# Recognition of RuvA by a helical minibinder

One leucine of RuvA, at the end of a helix, meets three side chains of the starting minibinder at once. It belongs to a site of helices and loops where nonpolar patches lie among charged residues. RuvA is a bacterial protein that binds Holliday junctions during branch migration.

Target sequence: MISRVHGTLVAKGIDRIEVMTAGGVGYELHIPLGVLESLPRVGETVSLHTALVVKEDGWQLFGFGTVEDRSLFFTLLGASGVGPALALGLISALGSGRLVRAIRDRDLTTLSGVPRVGKKTAERLCVELGDKMKEFAAESPSATSGGAGLEAGAGDAVRALVALGYNQADAEKAVHRSLDGKGAGGTADVIRAALAVLQKR

Starting binder, 79 residues: SESLKEFIEEFAYLFVEAIKKNPSRQMEFQALHVFYILLKELKDKKEREEVYKEMIRLLEENGLKFAKKEVEEVYRKLN

This is the structural model for those sequences.
């Protein structure tokens, strides 16, 4: 029942952060990669929507940038064989929008590309969660714009650069500058061009 | 040749260096998904196998057993 944490970012760790609230309680939060890379500097204020997962061996608190992403996380946990680590991995690898679309549209190839998600698990996600994903797409404020489909390769390229340790803003700028020849190659060509930009700094 | 295969080998090296420098399960998931995409773009089956073997060698040399297991699974899905 901890739904939100607001406070000072006091530590950025390898796979978690610590937020100190005004009440003097420090919270350890596990977060998806997209949230980690968008956080302010240590010492600055942060506010996250949270999910508490209670198990016999301890409590884990998870942080998300939006209510929609927190709701998606809970929905993923409802599927057989999906624990918090896999749910975070899905959100981190695909992003929430693409993940929702892949499950809704039964895109098994996209889903099974995620680590620890085989064909059987991808099918189970679609069977168990497909109808629930329609609720997410219906509530998305940008669902009618359709821009994500035109820039799917660009999104993958940005995520690749962030996974290599570049910050989100720099990765986005480099990818944007590299897209003047859009569709000329593939994701590899976009990443290569963006890396050339970033590595010359 | 030259461009795509060599780039994916470079990406594999950069990925291993990034994980060593700042280990993160979420970054591993994201990078492995991108690796899957890149291997799919590499149409030549022999080149895929060569890239895969180099990636496994890098992971073994750096003691990255979980990442190695996940890359093995990614490669199996493509073949």
């Amino acid at each position: 029942m901890i739904s939100r944490v607001h406070g000072t970012l006091v530590a950025k760790g390898i796979d978690r952060i610590e937020v100190m609230t005004a009440g003097g309680v420090g919270y350890e939060l596990h977060i998806p990669l997209g949230v980690l890379e968008s956080l302010p500097r240590v010492g600055e204020t942060v506010s996250l929507h949270t999910a508490l997962v209670v198990k016999e061996d301890g409590w884990q608190l998870f942080g998300f940038g939006t209510v929609e992403d927190r709701s998606l996380f809970f929905t993923l946990l409802g599927a057989s064989g999906v624990g918090p680590a896999l749910a975070l991995g899905l959100i981190s690898a695909l992003g929430s929008g693409r993940l929702v679309r892949a499950i809704r549209d039964r895109d098994l190839t996209t889903l099974s590309g995620v680590p620890r998600v085989g064909k059987k698990t991808a099918e189970r996600l679609c069977v168990e969660l497909g109808d629930k994903m329609k609720e997410f797409a219906a509530e998305s404020p940008s669902a009618t714009s359709g821009g994500a489909g035109l820039e799917a390769g660009a999104g993958d390229a940005v995520r690749a650069l962030v996974a290599l340790g570049y910050n989100q803003a720099d990765a986005e700028k480099a990818v944007h500058r590299s897209l003047d020849g859009k569709g000329a190659g593939g994701t590899a060509d976009v990443i290569r061009a963006a890396l050339a930009v970033l590595q010359k700094r | 040749s030259e461009s795509l295969k060599e780039f994916i080998e470079e990406f594999a090296y950069l990925f291993v260096e990034a994980i060593k420098k700042n280990p993160s399960r979420q970054m591993e998931f994201q990078a492995l998904h991108v690796f899957y995409i890149l291997l799919k773009e590499l149409k030549d089956k022999k080149e895929r196998e060569e890239v895969y073997k180099e990636m496994i060698r890098l992971l073994e040399e750096n003691g990255l057993k979980f990442a190695k297991k996940e890359v093995e699974e990614v490669y199996r899905k493509l073949n």

The binder's first helix covers that leucine, target Leu164, while its second runs across the site and its fourth meets the loop around target Pro115. All structures are computed, and changes in binding are judged by a model's rating of the interface, without experiment. Each design is made from, and compared with, the best so far, called the incumbent. Substitutions are always in the binder.

## Design 1: p.Leu38Tyr

Leu38, on the binder's second helix, rests against target Ala188. With tyrosine here, predicted affinity decreases. The complex has no reliable pose, but a rigid, hydroxyl-bearing ring may suit this small nonpolar contact poorly.

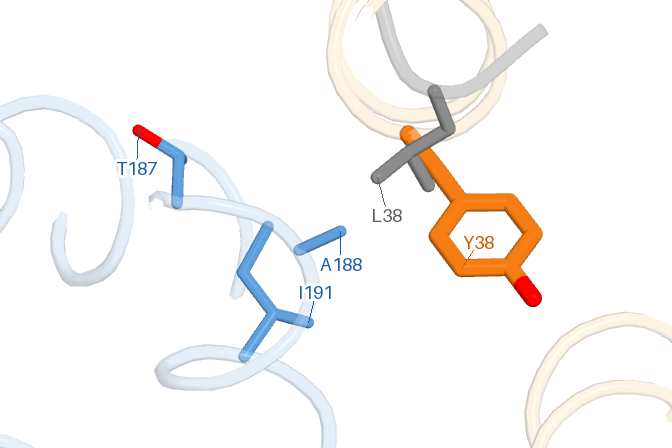
The site of p.Leu38Tyr near target Thr187, Ala188 and Ile191, with the old side chain gray, the new one orange and target residues blue. Throughout, dashed lines are the polar contacts of just the one model drawn; the text counts only contacts that most of the models share.

## Design 2: p.Glu70Asp

In the fourth helix, binder Glu70 forms a salt bridge with target Arg116. Shortening it to aspartate leaves the ranking about the same. The bridge survives, perhaps because the flexible arginine can reach either carboxylate. Glutamate stays.

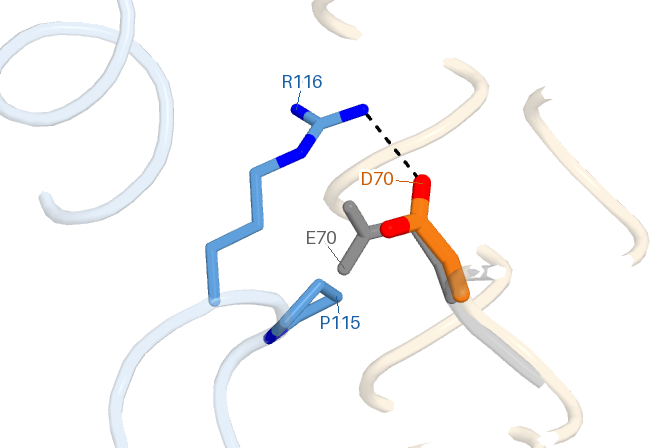
The p.Glu70Asp substitution beside target Pro115 and Arg116.

## Design 3: p.Pro23Asp and p.Ser24Leu

Both positions lie in the loop before the binder's second helix, where Pro23 grazes target Ile14 and Ser24 lies against it. The pair is disfavored by the calculation. No dependable pose emerges, and either substitution could be responsible.

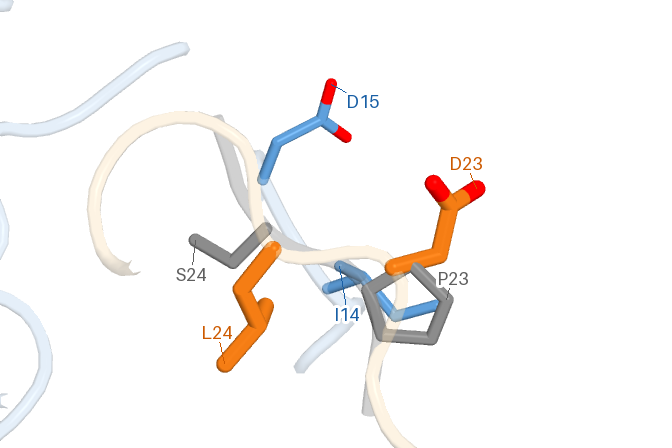
Target Ile14 and Asp15 with p.Pro23Asp and p.Ser24Leu.

## Design 4: p.Pro23Ile

Here Pro23, with its marginal contact to target Ile14, is replaced alone. Isoleucine is predicted to weaken binding, and the binder's placement is uncertain. Proline restricts backbone rotation, so its value may lie in shaping the loop.

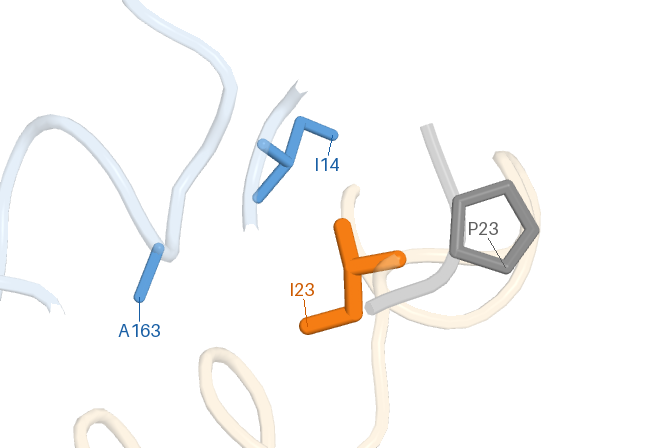
The p.Pro23Ile substitution with target Ile14 and Ala163.

## Design 5: p.Leu38Met

Methionine replaces the leucine that meets target Ala188. Predicted affinity is essentially unchanged, although the pose is unreliable. A flexible nonpolar chain of similar size plausibly fits where tyrosine does not. The incumbent keeps leucine.

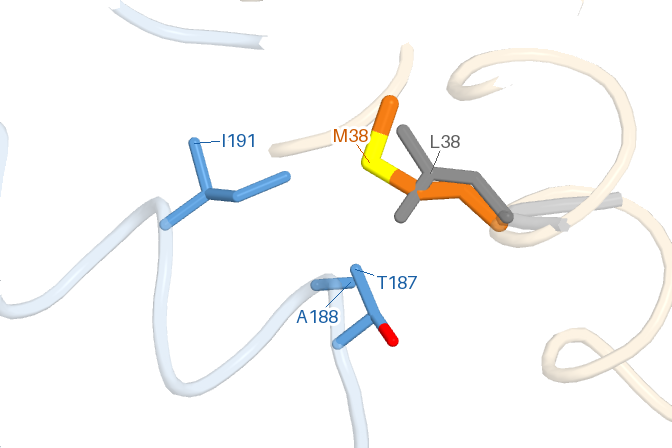
Target Thr187, Ala188 and Ile191 around p.Leu38Met.

## Design 6: p.Ala18Gly

Ala18, in the binder's first helix, sets its methyl group against target Leu164. The glycine variant ranks worse and cannot be placed with confidence. Losing the methyl could cost both a nonpolar contact and helix stability.

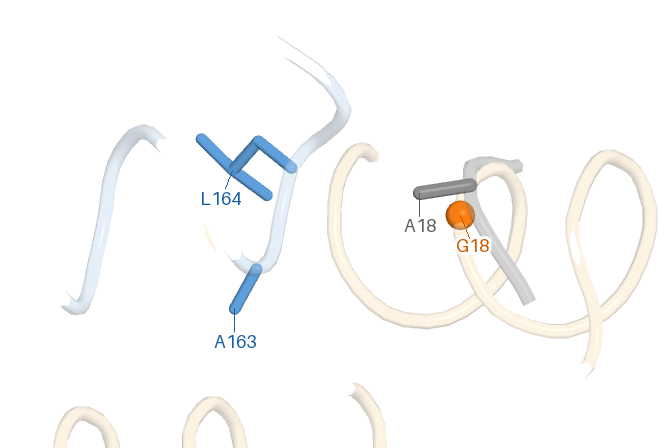
The p.Ala18Gly variant laid onto the earlier design's pose, near target Ala163 and Leu164.

## Design 7: p.Pro23Leu

Leucine takes the place of the loop proline at the edge of target Ile14. This design is inferior by the score, with no trustworthy pose. Two different aliphatic replacements now suggest that proline's backbone constraint matters more than added nonpolar surface.

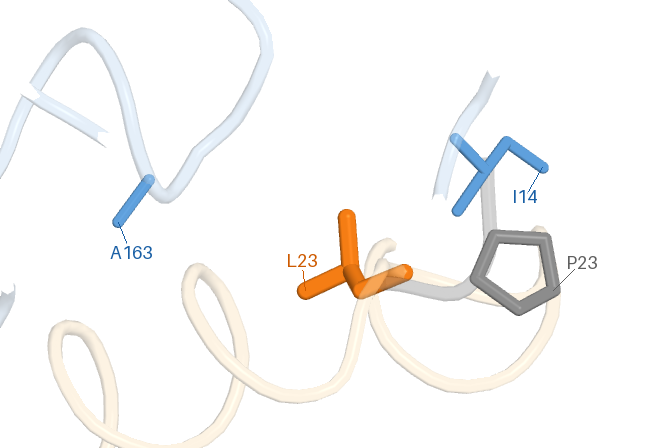
The p.Pro23Leu substitution with target Ile14 and Ala163.

## Design 8: p.Ala18Ile and p.Ala31Met

Two binder alanines grow: Ala18, which contacts target Leu164, and Ala31, which just brushes target Ala163. Predicted affinity decreases. Crowding is possible, but the pose is unresolved and the two effects cannot be separated.

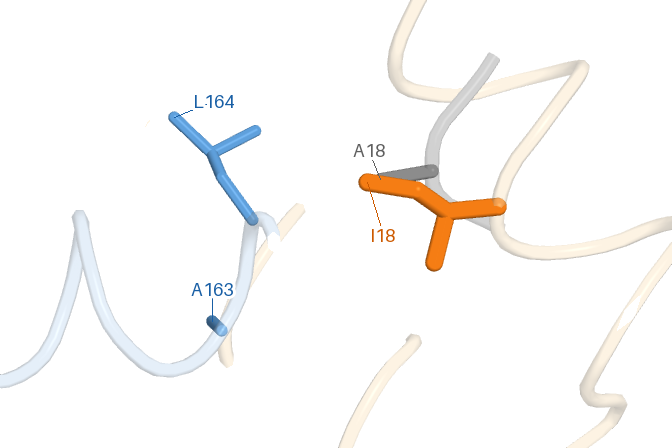
The p.Ala18Ile substitution near target Ala163 and Leu164.

## Design 9: p.Gln30Ala and p.His33Tyr

On the binder's second helix, Gln30 contacts target Leu33, Ala93, Arg159 and Ala163 and hydrogen-bonds to the Arg159 backbone. One turn along, His33 lies on target Ala93 and Leu94. The double substitution ranks far better and becomes the incumbent.

Ala30 makes only glancing contacts. Tyr33 keeps the histidine's partners, extends to target Thr110 and Gly113, and hydrogen-bonds to target Arg98. Nearby, binder Gln26 gains hydrogen bonds to target Asp15 and Ser92, although binder Ile37 loses touch with target Asp156. A smaller residue may let the helix settle while the larger ring covers more surface, but neither substitution can be credited alone.

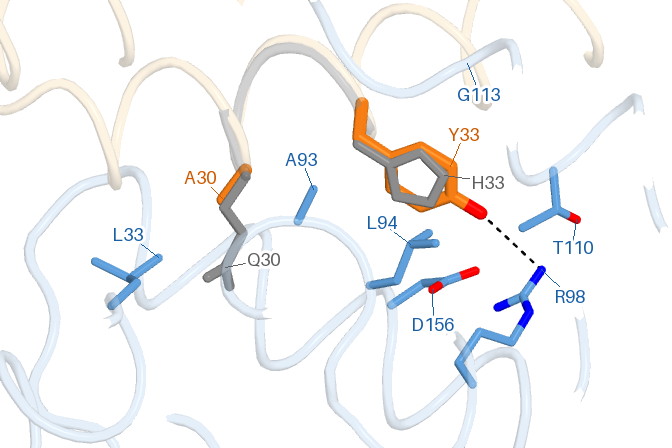
The p.Gln30Ala and p.His33Tyr substitutions among target Leu33, Ala93, Leu94, Arg98, Thr110, Gly113 and Asp156.

## Design 10: p.Leu38Gln

Binder Leu38 still sits on target Ala188 in the new incumbent. Glutamine is strongly disfavored by the calculation and yields no credible pose. Since the similarly sized methionine was tolerated earlier, the polar amide is the likely liability.

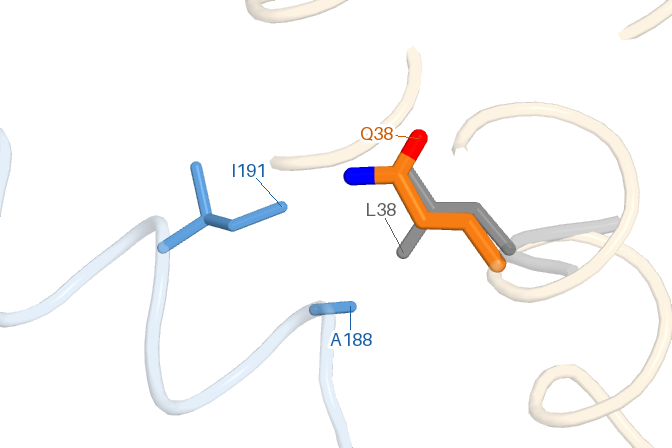
The p.Leu38Gln substitution near target Ala188 and Ile191.

## Design 11: p.Val34Leu

Val34, midway along the binder's second helix, lies against target Ala160. With leucine, predicted affinity decreases sharply. The new contacts cannot be assigned reliably, though a longer side chain may hold the two helices apart.

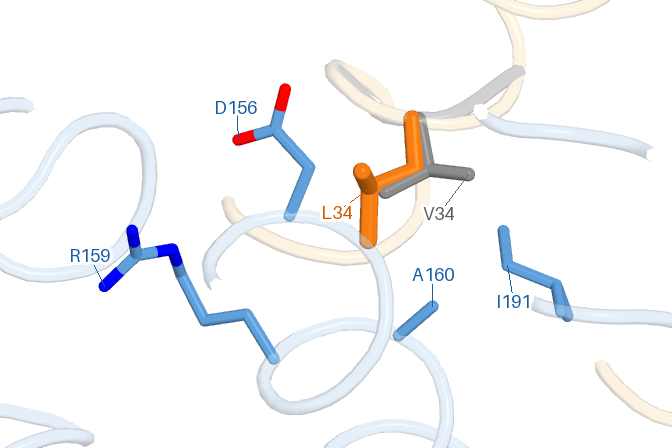
Target Asp156, Arg159, Ala160 and Ile191 around p.Val34Leu.

## Design 12: p.Gln26Pro and p.Ala30Tyr

Binder Gln26 hydrogen-bonds to target Asp15, Ser92 and the Gly89 backbone, and contacts target Leu33 and Leu88. Binder Ala30 lightly touches its surroundings, including target Ala93 and Ala163. Together the substitutions are predicted to weaken binding greatly, leaving the pose undetermined. Proline cannot donate hydrogen bonds and tyrosine may be too bulky, so either could account for the loss.

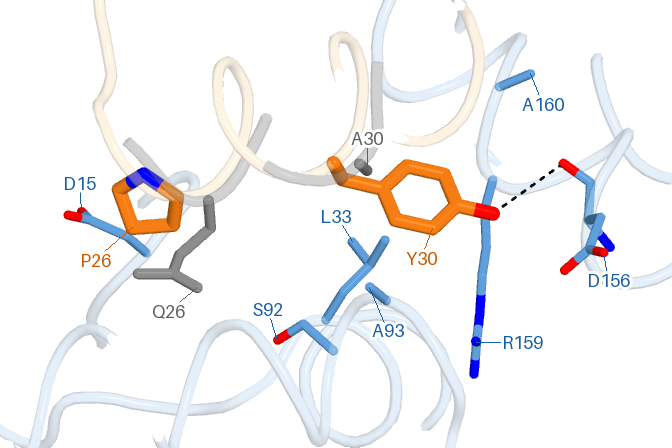
The p.Gln26Pro and p.Ala30Tyr substitutions with target Asp15, Leu33, Ser92, Ala93, Asp156, Arg159 and Ala160.

## Design 13: p.Met27Arg

Near the start of the binder's second helix, Met27 skims target Leu33, Glu37 and residues Ala163 to Gly165. Arginine increases predicted affinity and is carried forward.

Arg27 lies against target Leu33 and Ala163, forms a salt bridge with Glu37, and hydrogen-bonds to the Val162 and Ala163 backbone. Carbonyls at a helix end lack their usual partners, so a guanidinium group probably suits this spot well. Binder Tyr33 also gains a hydrogen bond to target Asp156.

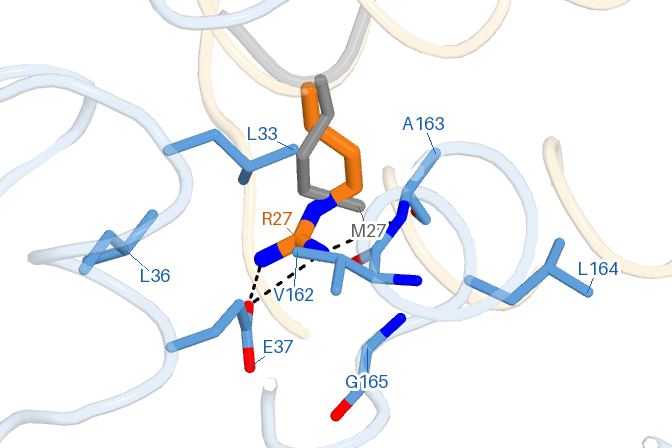
The p.Met27Arg substitution among target Leu33, Leu36, Glu37 and Val162 to Gly165.

## Design 14: p.Tyr33Phe

Binder Tyr33 covers target Ala93, Leu94, Thr110 and Gly113, and hydrogen-bonds to Arg98 and Asp156. Removing its hydroxyl makes no appreciable difference to the score. Phenylalanine loses both bonds but covers the same patch and adds target Val114, suggesting that the ring matters more than the hydroxyl. Tyrosine is retained.

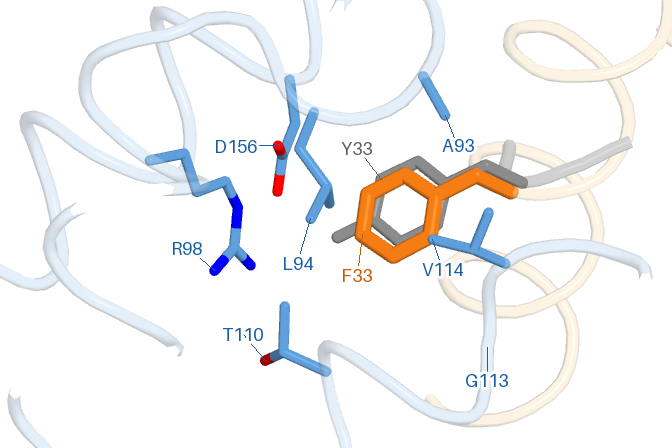
The p.Tyr33Phe substitution with target Ala93, Leu94, Arg98, Thr110, Gly113, Val114 and Asp156.

## Design 15: p.Glu70Lys

In the incumbent, binder Glu70 leans on target Pro115 and no longer forms a salt bridge with Arg116. The charge reversal ranks about level. Lysine keeps the proline contact despite bringing like charge near Arg116, so charge seems to count for little here. The incumbent stands.

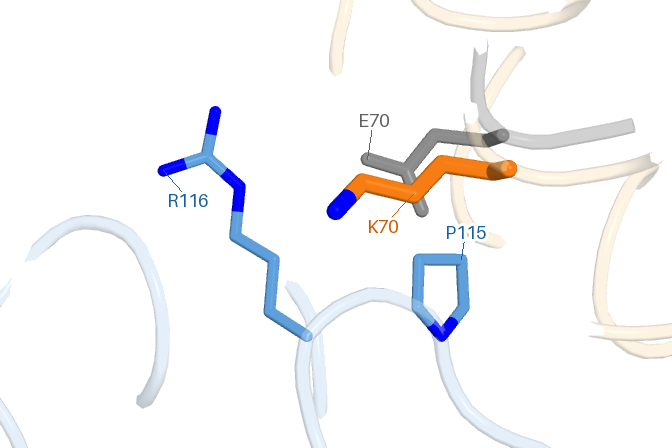
Target Pro115 and Arg116 beside p.Glu70Lys.

## Design 16: p.Phe11Tyr

Phe11, on the binder's first helix, contacts target Ala160 and Leu164. The tyrosine variant is superior by the score and becomes the incumbent. It keeps both contacts and adds a hydrogen bond to the Ala160 backbone, the likely source of the gain. Meanwhile, target Asp156 exchanges its contact with binder Tyr33 for one with Ile37.

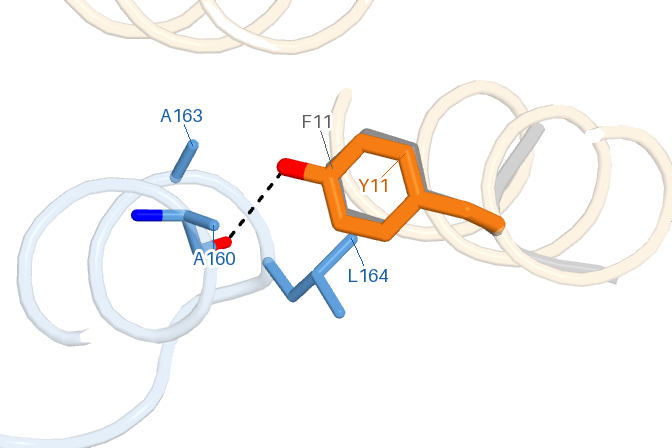
The p.Phe11Tyr substitution near target Ala160, Ala163 and Leu164.

## Design 17: p.Arg27Trp

Binder Arg27 links target Glu37 to the backbone of Val162 and Ala163. Tryptophan in its place ranks far worse. The indole contacts target Ile14, Leu33, Leu36, Val162 and Ala163, but the salt bridge and backbone bonds disappear. Binder Tyr11 also loses its hold on target Ala160, and binder Ser24 its bond to target Asp15. Extra nonpolar contact apparently cannot replace these polar interactions.

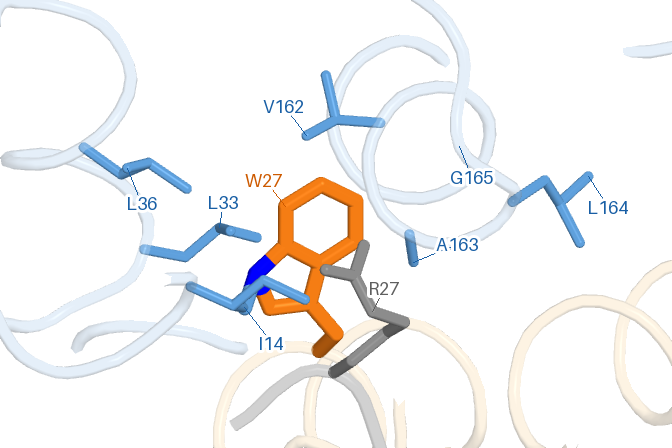
The p.Arg27Trp substitution among target Ile14, Leu33, Leu36 and Val162 to Gly165.

## Design 18: p.Ser24Phe and p.Arg25Ile

Binder Ser24 hydrogen-bonds to target Asp15, as does the backbone of binder Arg25. The pair of substitutions is predicted to weaken binding. Phe24 spreads over target Ile14, Asp15, Ile31, Leu33 and Leu36, while Ile25 makes a backbone hydrogen bond with Ile14. Binder residues 24 to 26 all lose their bonds to Asp15, which may explain the decline, though neither substitution is isolated.

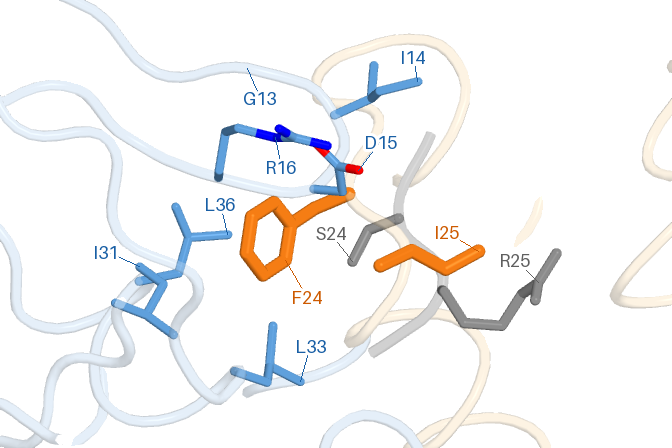
The p.Ser24Phe and p.Arg25Ile substitutions with target Gly13 to Arg16, Ile31, Leu33 and Leu36.

## The resulting binder

The best overall is design 16, carrying p.Phe11Tyr, p.Met27Arg, p.Gln30Ala and p.His33Tyr. It ranks far better than the start, and its interface is predicted with confidence.

Final sequence: SESLKEFIEEYAYLFVEAIKKNPSRQREFAALYVFYILLKELKDKKEREEVYKEMIRLLEENGLKFAKKEVEEVYRKLN

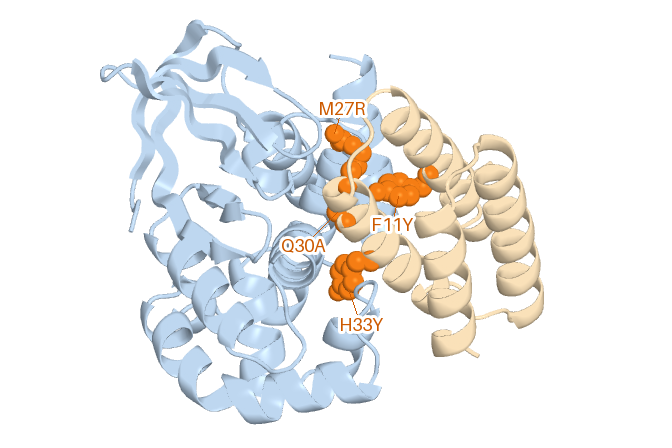
The whole final complex, with RuvA pale blue, the binder pale orange and the side chains that differ from the start as orange spheres.

## What RuvA asks of a binder

The predictions favor a close-fitting nonpolar core with well-placed polar anchors. On the binder's first helix, Phe7 covers target Ala188, Ile191, Arg192 and Leu195, while Tyr11, Leu14 and Ala18 surround target Leu164. Tyrosine at binder position 11 adds a bond to the target backbone.

On the second helix, the calculations prefer arginine at 27, facing target Glu37 and the neighboring helix end, and alanine at 30 combined with an aromatic ring at 33. Valine suits position 34, and leucine or methionine suits 38. Binder Gln26 and Glu41 supply further modelled hydrogen bonds, while position 70 tolerates either charge.

The predictions argue against replacing binder Pro23, using glycine at 18, lengthening Val34, or placing glutamine or tyrosine at 38. They also disfavor trading polar contacts with target Asp15 and Glu37 for hydrophobic bulk, even where that bulk touches more of RuvA.